Engineer: The target is a GIY-YIG nuclease family protein from the Patescibacteria group, with the sequence MYFVYLLQSEKDHQYYIGQTQDLSIRLEQHNAGTVRSTRHRTPFRLVGHETHPTRAEARWREYTLKRSAHQRKKFIEKLTHIPG

The starting antibody Fv, numbered sequentially along each chain, is VH: EVQLQESGPSLVKPSQTLSLTCSVTGDSITDDEWSWIRKFPGNKLEYMGYINAVGNTYYHPSLKSRISITRDTSKNQYYLQLNSVTTEDTATYYCARMILGYWGQGTSVTVSS VL: DIVLTQSPATLSVTPGDSVSLSCRASQSVLKLLHWYQQKSHESPRLLIKYANKLVSGIPSRFSGSGSGTDFTLSINSVETEDFGMYFCQQRVGPPSTFGGGTKLEIK

Folding the sequences together gives this model.
Amino acid sequence: MYFVYLLQSEKDHQYYIGQTQDLSIRLEQHNAGTVRSTRHRTPFRLVGHETHPTRAEARWREYTLKRSAHQRKKFIEKLTHIPG
Amino acid sequence: EVQLQESGPSLVKPSQTLSLTCSVTGDSITDDEWSWIRKFPGNKLEYMGYINAVGNTYYHPSLKSRISITRDTSKNQYYLQLNSVTTEDTATYYCARMILGYWGQGTSVTVSS
Amino acid sequence: DIVLTQSPATLSVTPGDSVSLSCRASQSVLKLLHWYQQKSHESPRLLIKYANKLVSGIPSRFSGSGSGTDFTLSINSVETEDFGMYFCQQRVGPPSTFGGGTKLEIK
């Protein structure tokens, strides 16, 4: 089971999208400041996630969300329950 | 072997600032997350906040207006300041490296006139 | 805040009994739930990480299960050294929160 997840920084209020096999471990890593790409934006809250049966599907979803503003907006709306 | 030890006053008067020190040996406080937790009379635990590997802090919303967590990496120590204390702040205070489950022994603090 | 409700508040047992302690979260905490034991005049001791991962050095009679909102700590054949307080903690927040505890005491 693979996760595509949405975090929100408590520091800058902006979102972060990632992919992982273990969401519980990954969230702790982010907030501990041990993830290079996010360490300066900690702490984060977990907004939500999607599950995928394969790594390839989860990585493709993550890739698509990072490249498509439209798909990213819909993903965020779904996980925050905020239309628009 | 990582060890944490709390130090500070055991008695503080209402309206004063509670200041505690956590002295860490066996590893660097620039690794991961370092927390303060308190245990009230009646066994209720409250997570107060942390300072992480890059020096970013998080504070419990109910304490945010009066809590400060800082560090001195050269002494391998981190600190708690809690302003404007009341008798409701009477508790045993712990420093902890939460990710590894290492806690200090705790220090009892009474807030009383 | 994510509220963790532990039940029962007190559990009275005889050594050798097997017991289960409940922790329920007000919203999903995935598997990011830890269990601690705290004996009188001691600091908390981490028993279980991530709902079901036994910490090195903790006796195998301890186990954890659950995900999402419902979690259980089980002790198979309680020993006299096991009496004390047990707390669950979630770290999905912020803030991280603890349950109110279950006191395990001798009958």
């Amino acid at each position: 089971m693979y996760f595509v997840y949405l975090l929100q920084s408590e520091k800058d209020h902006q979102y972060y999208i990632g992919q992982t096999q273990d969401l519980s471990i990954r969230l702790e890593q982010h907030n501990a400041g041990t993830v290079r790409s996010t360490r300066h934006r900690t702490p984060f809250r977990l907004v939500g996630h999607e599950t995928h049966p394969t790594r390839a599907e989860a990585r493709w979803r993550e890739y698509t969300l990072k490249r498509s503003a439209h798909q990213r907006k819909k993903f965020i709306e779904k996980l925050t329950h905020i239309p628009g | 072997e990582v060890q944490l030890q709390e130090s500070g006053p055991s008695l503080v008067k209402p309206s004063q600032t509670l200041s505690l020190t956590c002295s860490v040996t066996g590893d660097s406080i620039t690794d991961d997350e370092w927390s303060w937790i308190r245990k009230f009379p009646g066994n209720k635990l409250e997570y107060m906040g942390y300072i992480n590997a890059v020096g970013n802090t998080y504070y419990h919303p109910s304490l945010k207006s009066r809590i400060s967590i800082t560090r001195d990496t050269s002494k391998n120590q981190y600190y708690l300041q809690l302003n404007s204390v009341t008798t409701e702040d009477t508790a045993t205070y712990y420093c902890a490296r939460m990710i590894l489950g290492y806690w200090g022994q705790g220090t009892s603090v009474t807030v009383s006139s | 805040d994510i509220v963790l409700t532990q039940s029962p508040a007190t559990l009275s047992v005889t050594p050798g009994d097997s017991v289960s302690l409940s922790c329920r979260a007000s919203q999903s905490v995935l598997k990011l739930l830890h269990w601690y034991q705290q004996k009188s005049h001691e600091s908390p001791r981490l028993l279980i990480k991530y709902a079901n991962k036994l910490v090195s050095g903790i006796p195998s009679r301890f186990s954890g299960s659950g995900s999402g909102t419902d979690f259980t700590l089980s002790i198979n054949s309680v020993e006299t050294e096991d009496f004390g307080m047990y707390f669950c903690q979630q770290r999905v927040g912020p803030p991280s929160t603890f349950g109110g505890g279950t006191k395990l005491e001798i009958k």

Analyst: The structures and binding changes here are computational predictions, not observations.

Engineer: Is the variant with heavy V54L and light L32F predicted to bind more strongly?

Analyst: No, far more weakly. In the baseline, heavy V54 rests against target R39, while light L32 nestles among target S24, L27 and E28. The variant cannot be placed reliably. Larger side chains may crowd these sites, but neither substitution can be blamed alone.

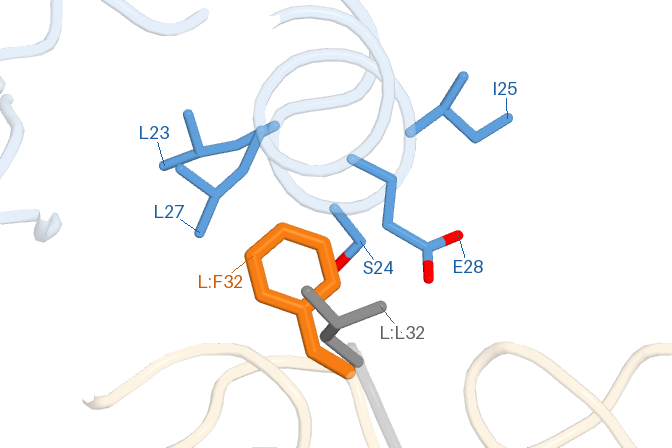
Light L32F overlaid on the earlier pose near target S24, L27 and E28, with the old side chain gray, the new one orange and the target blue. In every panel, a dashed line is a polar contact in that particular model; the discussion ignores those that don't recur across predictions.

Engineer: Does heavy Y50L hurt predicted binding?

Analyst: Yes, badly, and the pose becomes uncertain. The tyrosine only grazes target N31 and P43, so its contacts don't explain a loss this large.

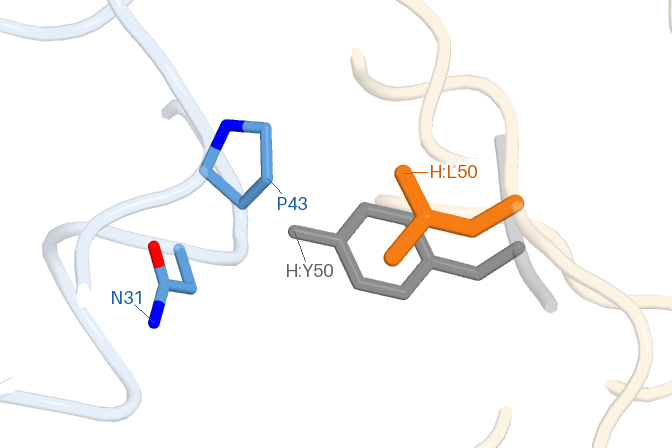
Heavy Y50L beside target N31 and P43.

Engineer: Does light Y50G represent an improvement?

Analyst: No, a large predicted regression, with no dependable pose. This CDR-L2 tyrosine lies against target S24, I25 and E28 and hydrogen-bonds to E28. Glycine has no side chain, so it probably leaves that helical surface uncovered.

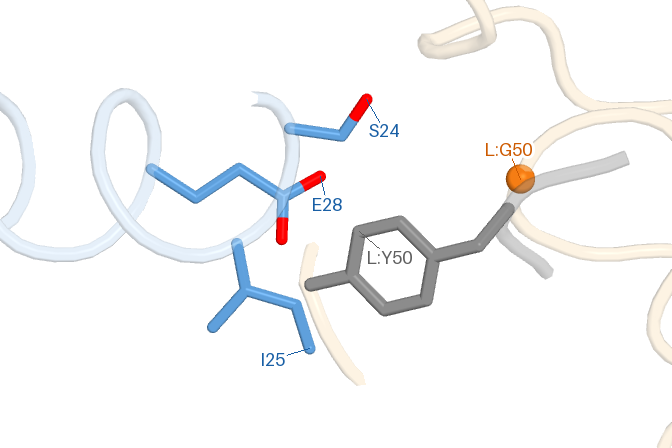
Light Y50G with target S24, I25 and E28.

Engineer: Does combining heavy N56P with light L32D favour binding or disfavour it?

Analyst: It strongly disfavours it, by prediction, and no clear binding mode emerges. Heavy N56 hydrogen-bonds to target K11, T42 and the backbone of R39, which proline's ring cannot reproduce. Light D32 would put a negative charge near target E28. Either could be responsible.

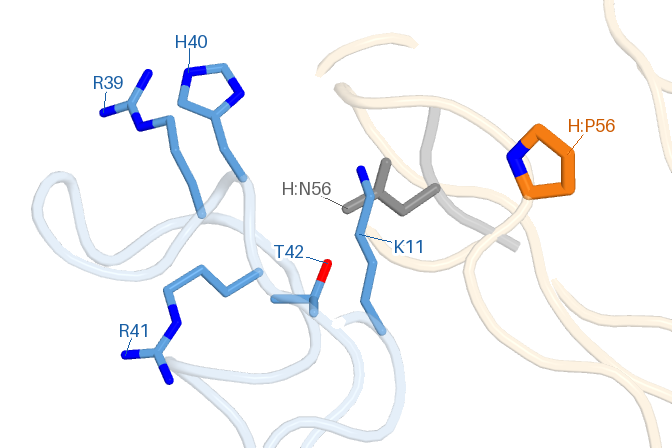
Heavy N56P overlaid on the earlier pose near target K11, R39 and T42.

Engineer: Is binding gained or reduced with heavy E33Y?

Analyst: Gained, in the prediction, and this becomes the baseline. The CDR-H1 glutamate only touches target A32, whereas tyrosine meets target N31 and E28 and hydrogen-bonds to E28. A neutral side chain plausibly suits that acidic neighbour better. The gain comes despite heavy N56 losing its bond to target R39 and heavy I99 leaving target A32.

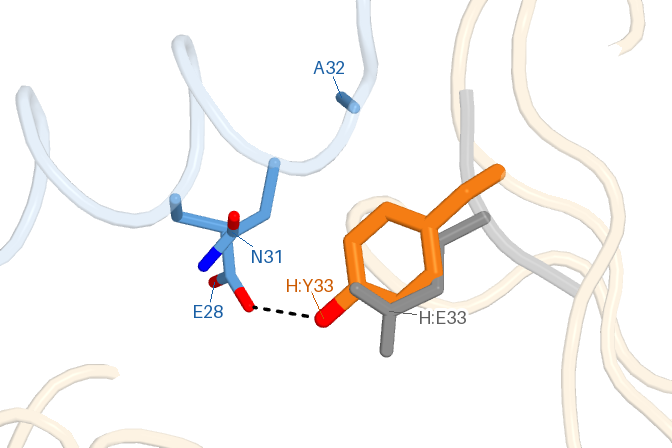
Heavy E33Y with target E28, N31 and A32.

Engineer: Is heavy Y33M expected to bind more strongly?

Analyst: No, it appears comparable, so tyrosine stays. Methionine still touches target N31 but not E28, and a backbone hydrogen bond between heavy A53 and target A32 disappears. Tyrosine's bond to E28 thus seems dispensable. Shedding glutamate's charge may matter more.

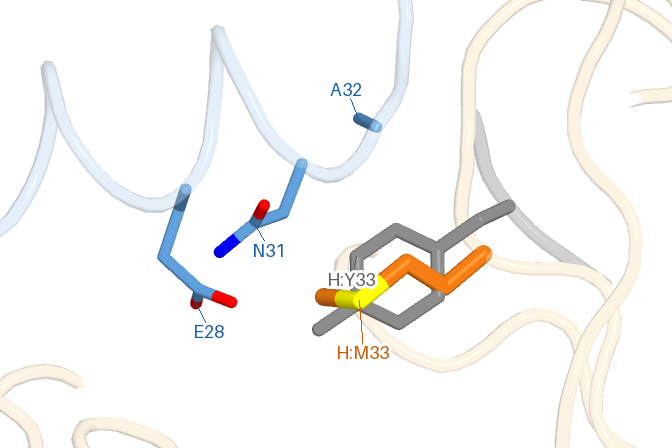
Heavy Y33M with target E28, N31 and A32.

Engineer: Does light L32N hurt binding?

Analyst: No, it is predicted to help, and it is carried forward. In the current baseline, this CDR-L1 leucine contacts target S24 and E28. Asparagine lets go of E28 but stays against S24, and its backbone hydrogen-bonds to that serine. A compact polar residue may let the loop sit better there.

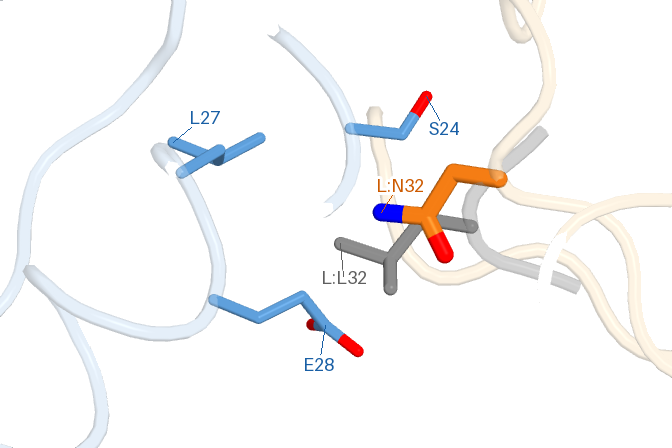
Light L32N with target S24, L27 and E28.

Engineer: Is light R91V an improvement?

Analyst: No, a large computed regression. The CDR-L3 arginine forms a salt bridge with target E28, and valine touches that glutamate without balancing its charge, the likely cause. Light K31 and N32 also lose their backbone bonds to target S24. New side-chain bonds from light N32 to S24, and contact between light L30 and target L46, don't compensate.

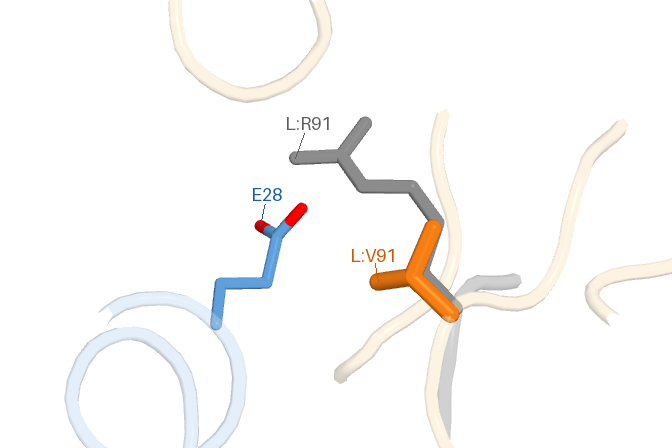
Light R91V beside target E28.

Engineer: Which way does light Y50H move binding?

Analyst: It is predicted to disfavour it strongly. Histidine keeps tyrosine's contacts and even adds a hydrogen bond to target S24, so its own contacts don't explain the drop. The cost may lie nearby, where light K31 loses its backbone bond to S24 and light R91 fits less closely against target E28.

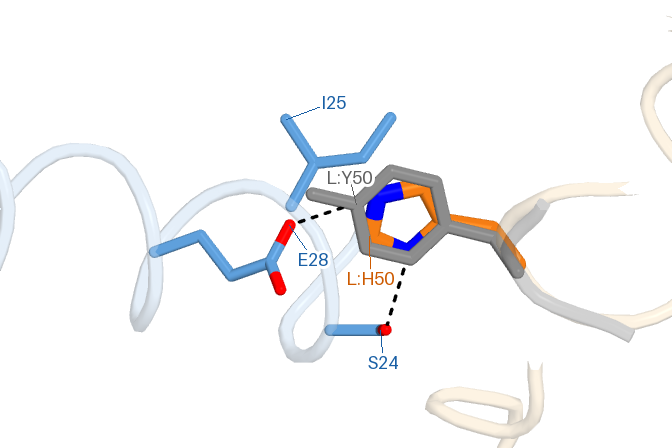
Light Y50H with target S24, I25 and E28.

Engineer: Is binding gained or reduced with light L30I and light P94Q together?

Analyst: The prediction is a gain, and both enter the baseline. Isoleucine keeps leucine's contact with target L23 and also reaches target H49. In CDR-L3, glutamine trades proline's contact with target R45 for a hydrogen bond to the backbone of target F44. Extra nonpolar contact and a new polar anchor could each help, but their effects can't be separated.

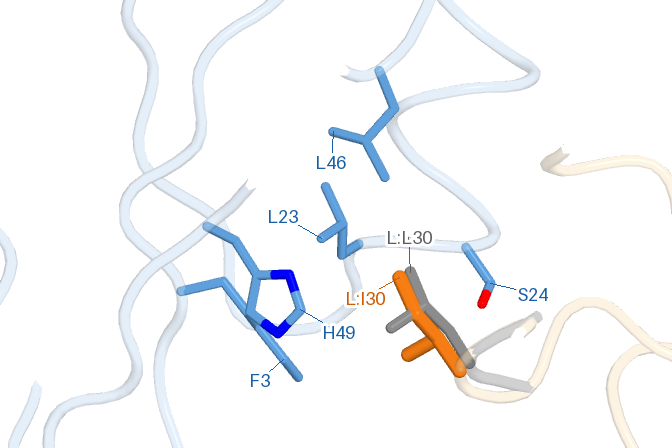
Light L30I near target L23, L46 and H49.

Engineer: Is light K31M predicted to bind more strongly?

Analyst: No, about equally, and lysine remains. Both residues bond to target S24 through their own backbone, which probably explains the tolerance. Heavy V54 picks up contact with target H40, without evident benefit.

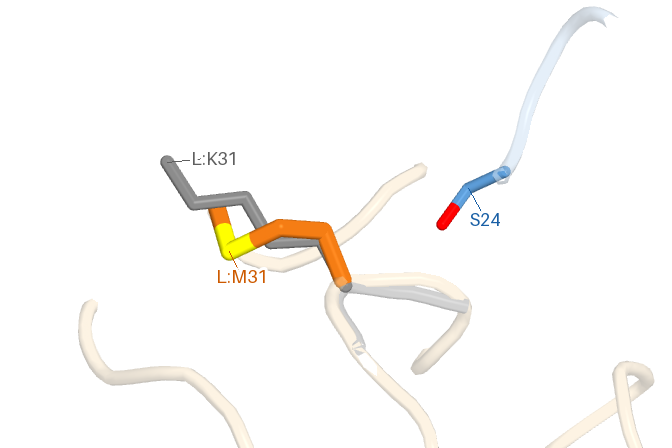
Light K31M beside target S24.

Engineer: Does light Y50R hurt binding?

Analyst: No, predicted binding is essentially unchanged, and the baseline keeps tyrosine. Arginine covers target S24 and I25 but loses both the contact and the hydrogen bond with target E28, so that bond appears optional. Its length and positive charge may compensate near acidic target D22 and E28, although no salt bridge forms.

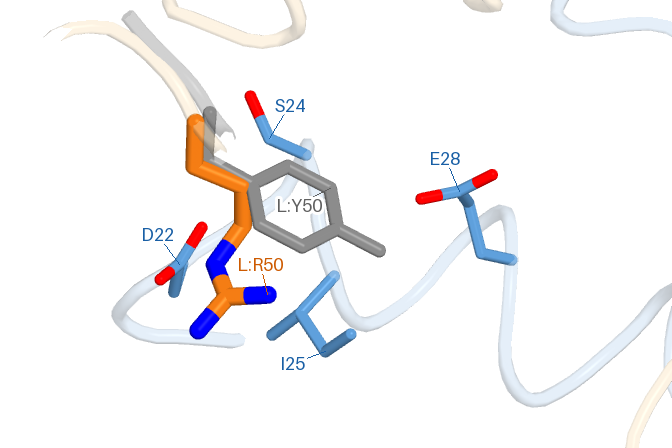
Light Y50R with target D22, S24, I25 and E28.

Engineer: Does heavy N52M represent an improvement?

Analyst: No, a severe predicted regression, with no trustworthy placement. This CDR-H2 asparagine sits against target A32 and hydrogen-bonds to target T42 and the backbone of target N31. Methionine is longer and lacks the amide, so it probably cannot link those two parts of the target.

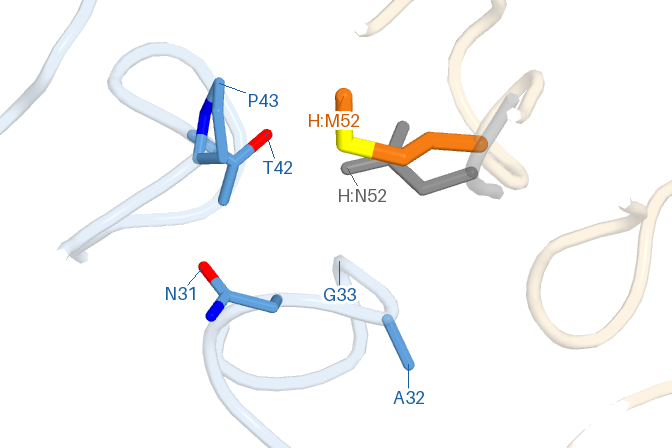
Heavy N52M near target N31, A32 and T42.

Engineer: Does light Y50L favour binding or disfavour it?

Analyst: It disfavours it heavily in the model. Of tyrosine's partners, leucine retains only target I25. Glycine, histidine and leucine all fare poorly here while arginine matches tyrosine, suggesting that reach matters more than an aromatic ring or hydrophobicity alone.

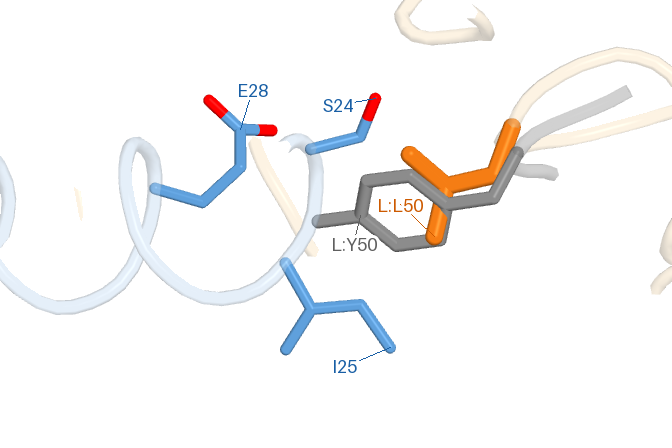
Light Y50L with target S24, I25 and E28.

Engineer: Is binding gained or reduced with heavy N56D?

Analyst: Reduced, according to the prediction. Asparagine hydrogen-bonds to both the side chain and backbone of target T42. Aspartate keeps the side-chain bond and gains a salt bridge with target K11, but loses the backbone bond, perhaps because it cannot donate a hydrogen. Heavy Y58 also slips off target P43. The salt bridge apparently doesn't repay those losses.

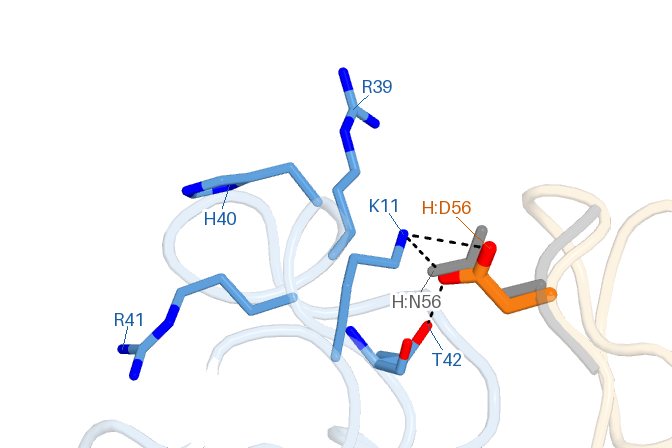
Heavy N56D near target K11, R39 and T42.

Engineer: Is heavy Y50D predicted to bind more strongly?

Analyst: No, it appears comparable, so it is not adopted. Tyrosine's faint contact with target N31 and P43 gives way to no lasting contact, while light Q94 comes to rest against target R45. The ring seems unnecessary, and the contacts don't reveal why aspartate is tolerated when leucine is not.

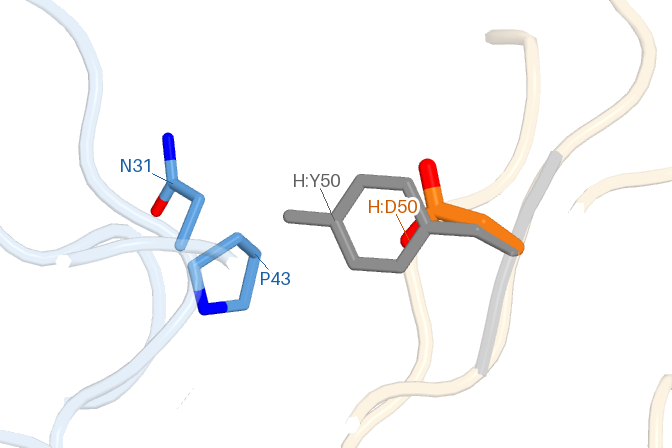
Heavy Y50D beside target N31 and P43.

Engineer: Which design comes out best overall?

Analyst: The one carrying heavy E33Y with light L30I, L32N and P94Q. It is predicted to bind far better than the start, with a confidently modelled interface, and its sequence is VH: EVQLQESGPSLVKPSQTLSLTCSVTGDSITDDYWSWIRKFPGNKLEYMGYINAVGNTYYHPSLKSRISITRDTSKNQYYLQLNSVTTEDTATYYCARMILGYWGQGTSVTVSS VL: DIVLTQSPATLSVTPGDSVSLSCRASQSVIKNLHWYQQKSHESPRLLIKYANKLVSGIPSRFSGSGSGTDFTLSINSVETEDFGMYFCQQRVGQPSTFGGGTKLEIK

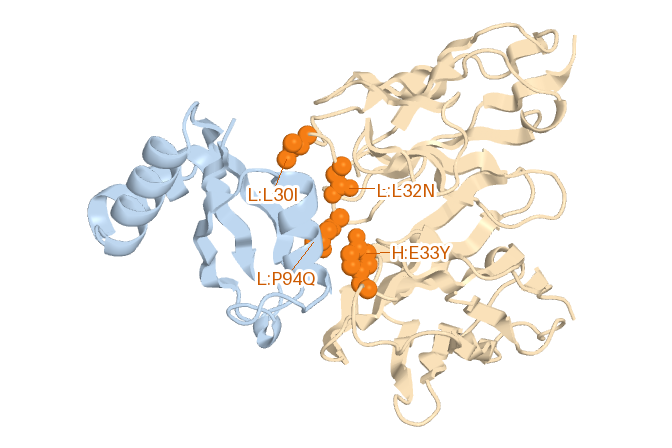
The final complex, with the target pale blue, the binder pale orange and the side chains that differ from the start as orange spheres.

Engineer: What does this target want from a binder?

Analyst: The predictions favour a grip on the target helix bearing S24 and E28, plus hydrogen bonds around target T42. Target E28 wants a positive partner, supplied by light R91, and an uncharged neighbour at heavy 33, either tyrosine or methionine. Target S24 and I25 favour a far-reaching side chain at light 50, tyrosine or arginine. Asparagine suits light 32, while light 31 works through its backbone and accepts lysine or methionine.

Around target T42, the predictions favour short, neutral amides at heavy 52 and 56, which can bond to both side chain and backbone. Light I30 against target L23 and H49 and light Q94 at the backbone of target F44 are supported only as a pair.

The predictions argue against removing the charge at light 91, shortening light 50, replacing heavy N52 with a long nonpolar residue, making heavy 56 acidic, or placing leucine at heavy 50. A new hydrogen bond or salt bridge is no assurance of better predicted binding when neighbouring contacts are lost.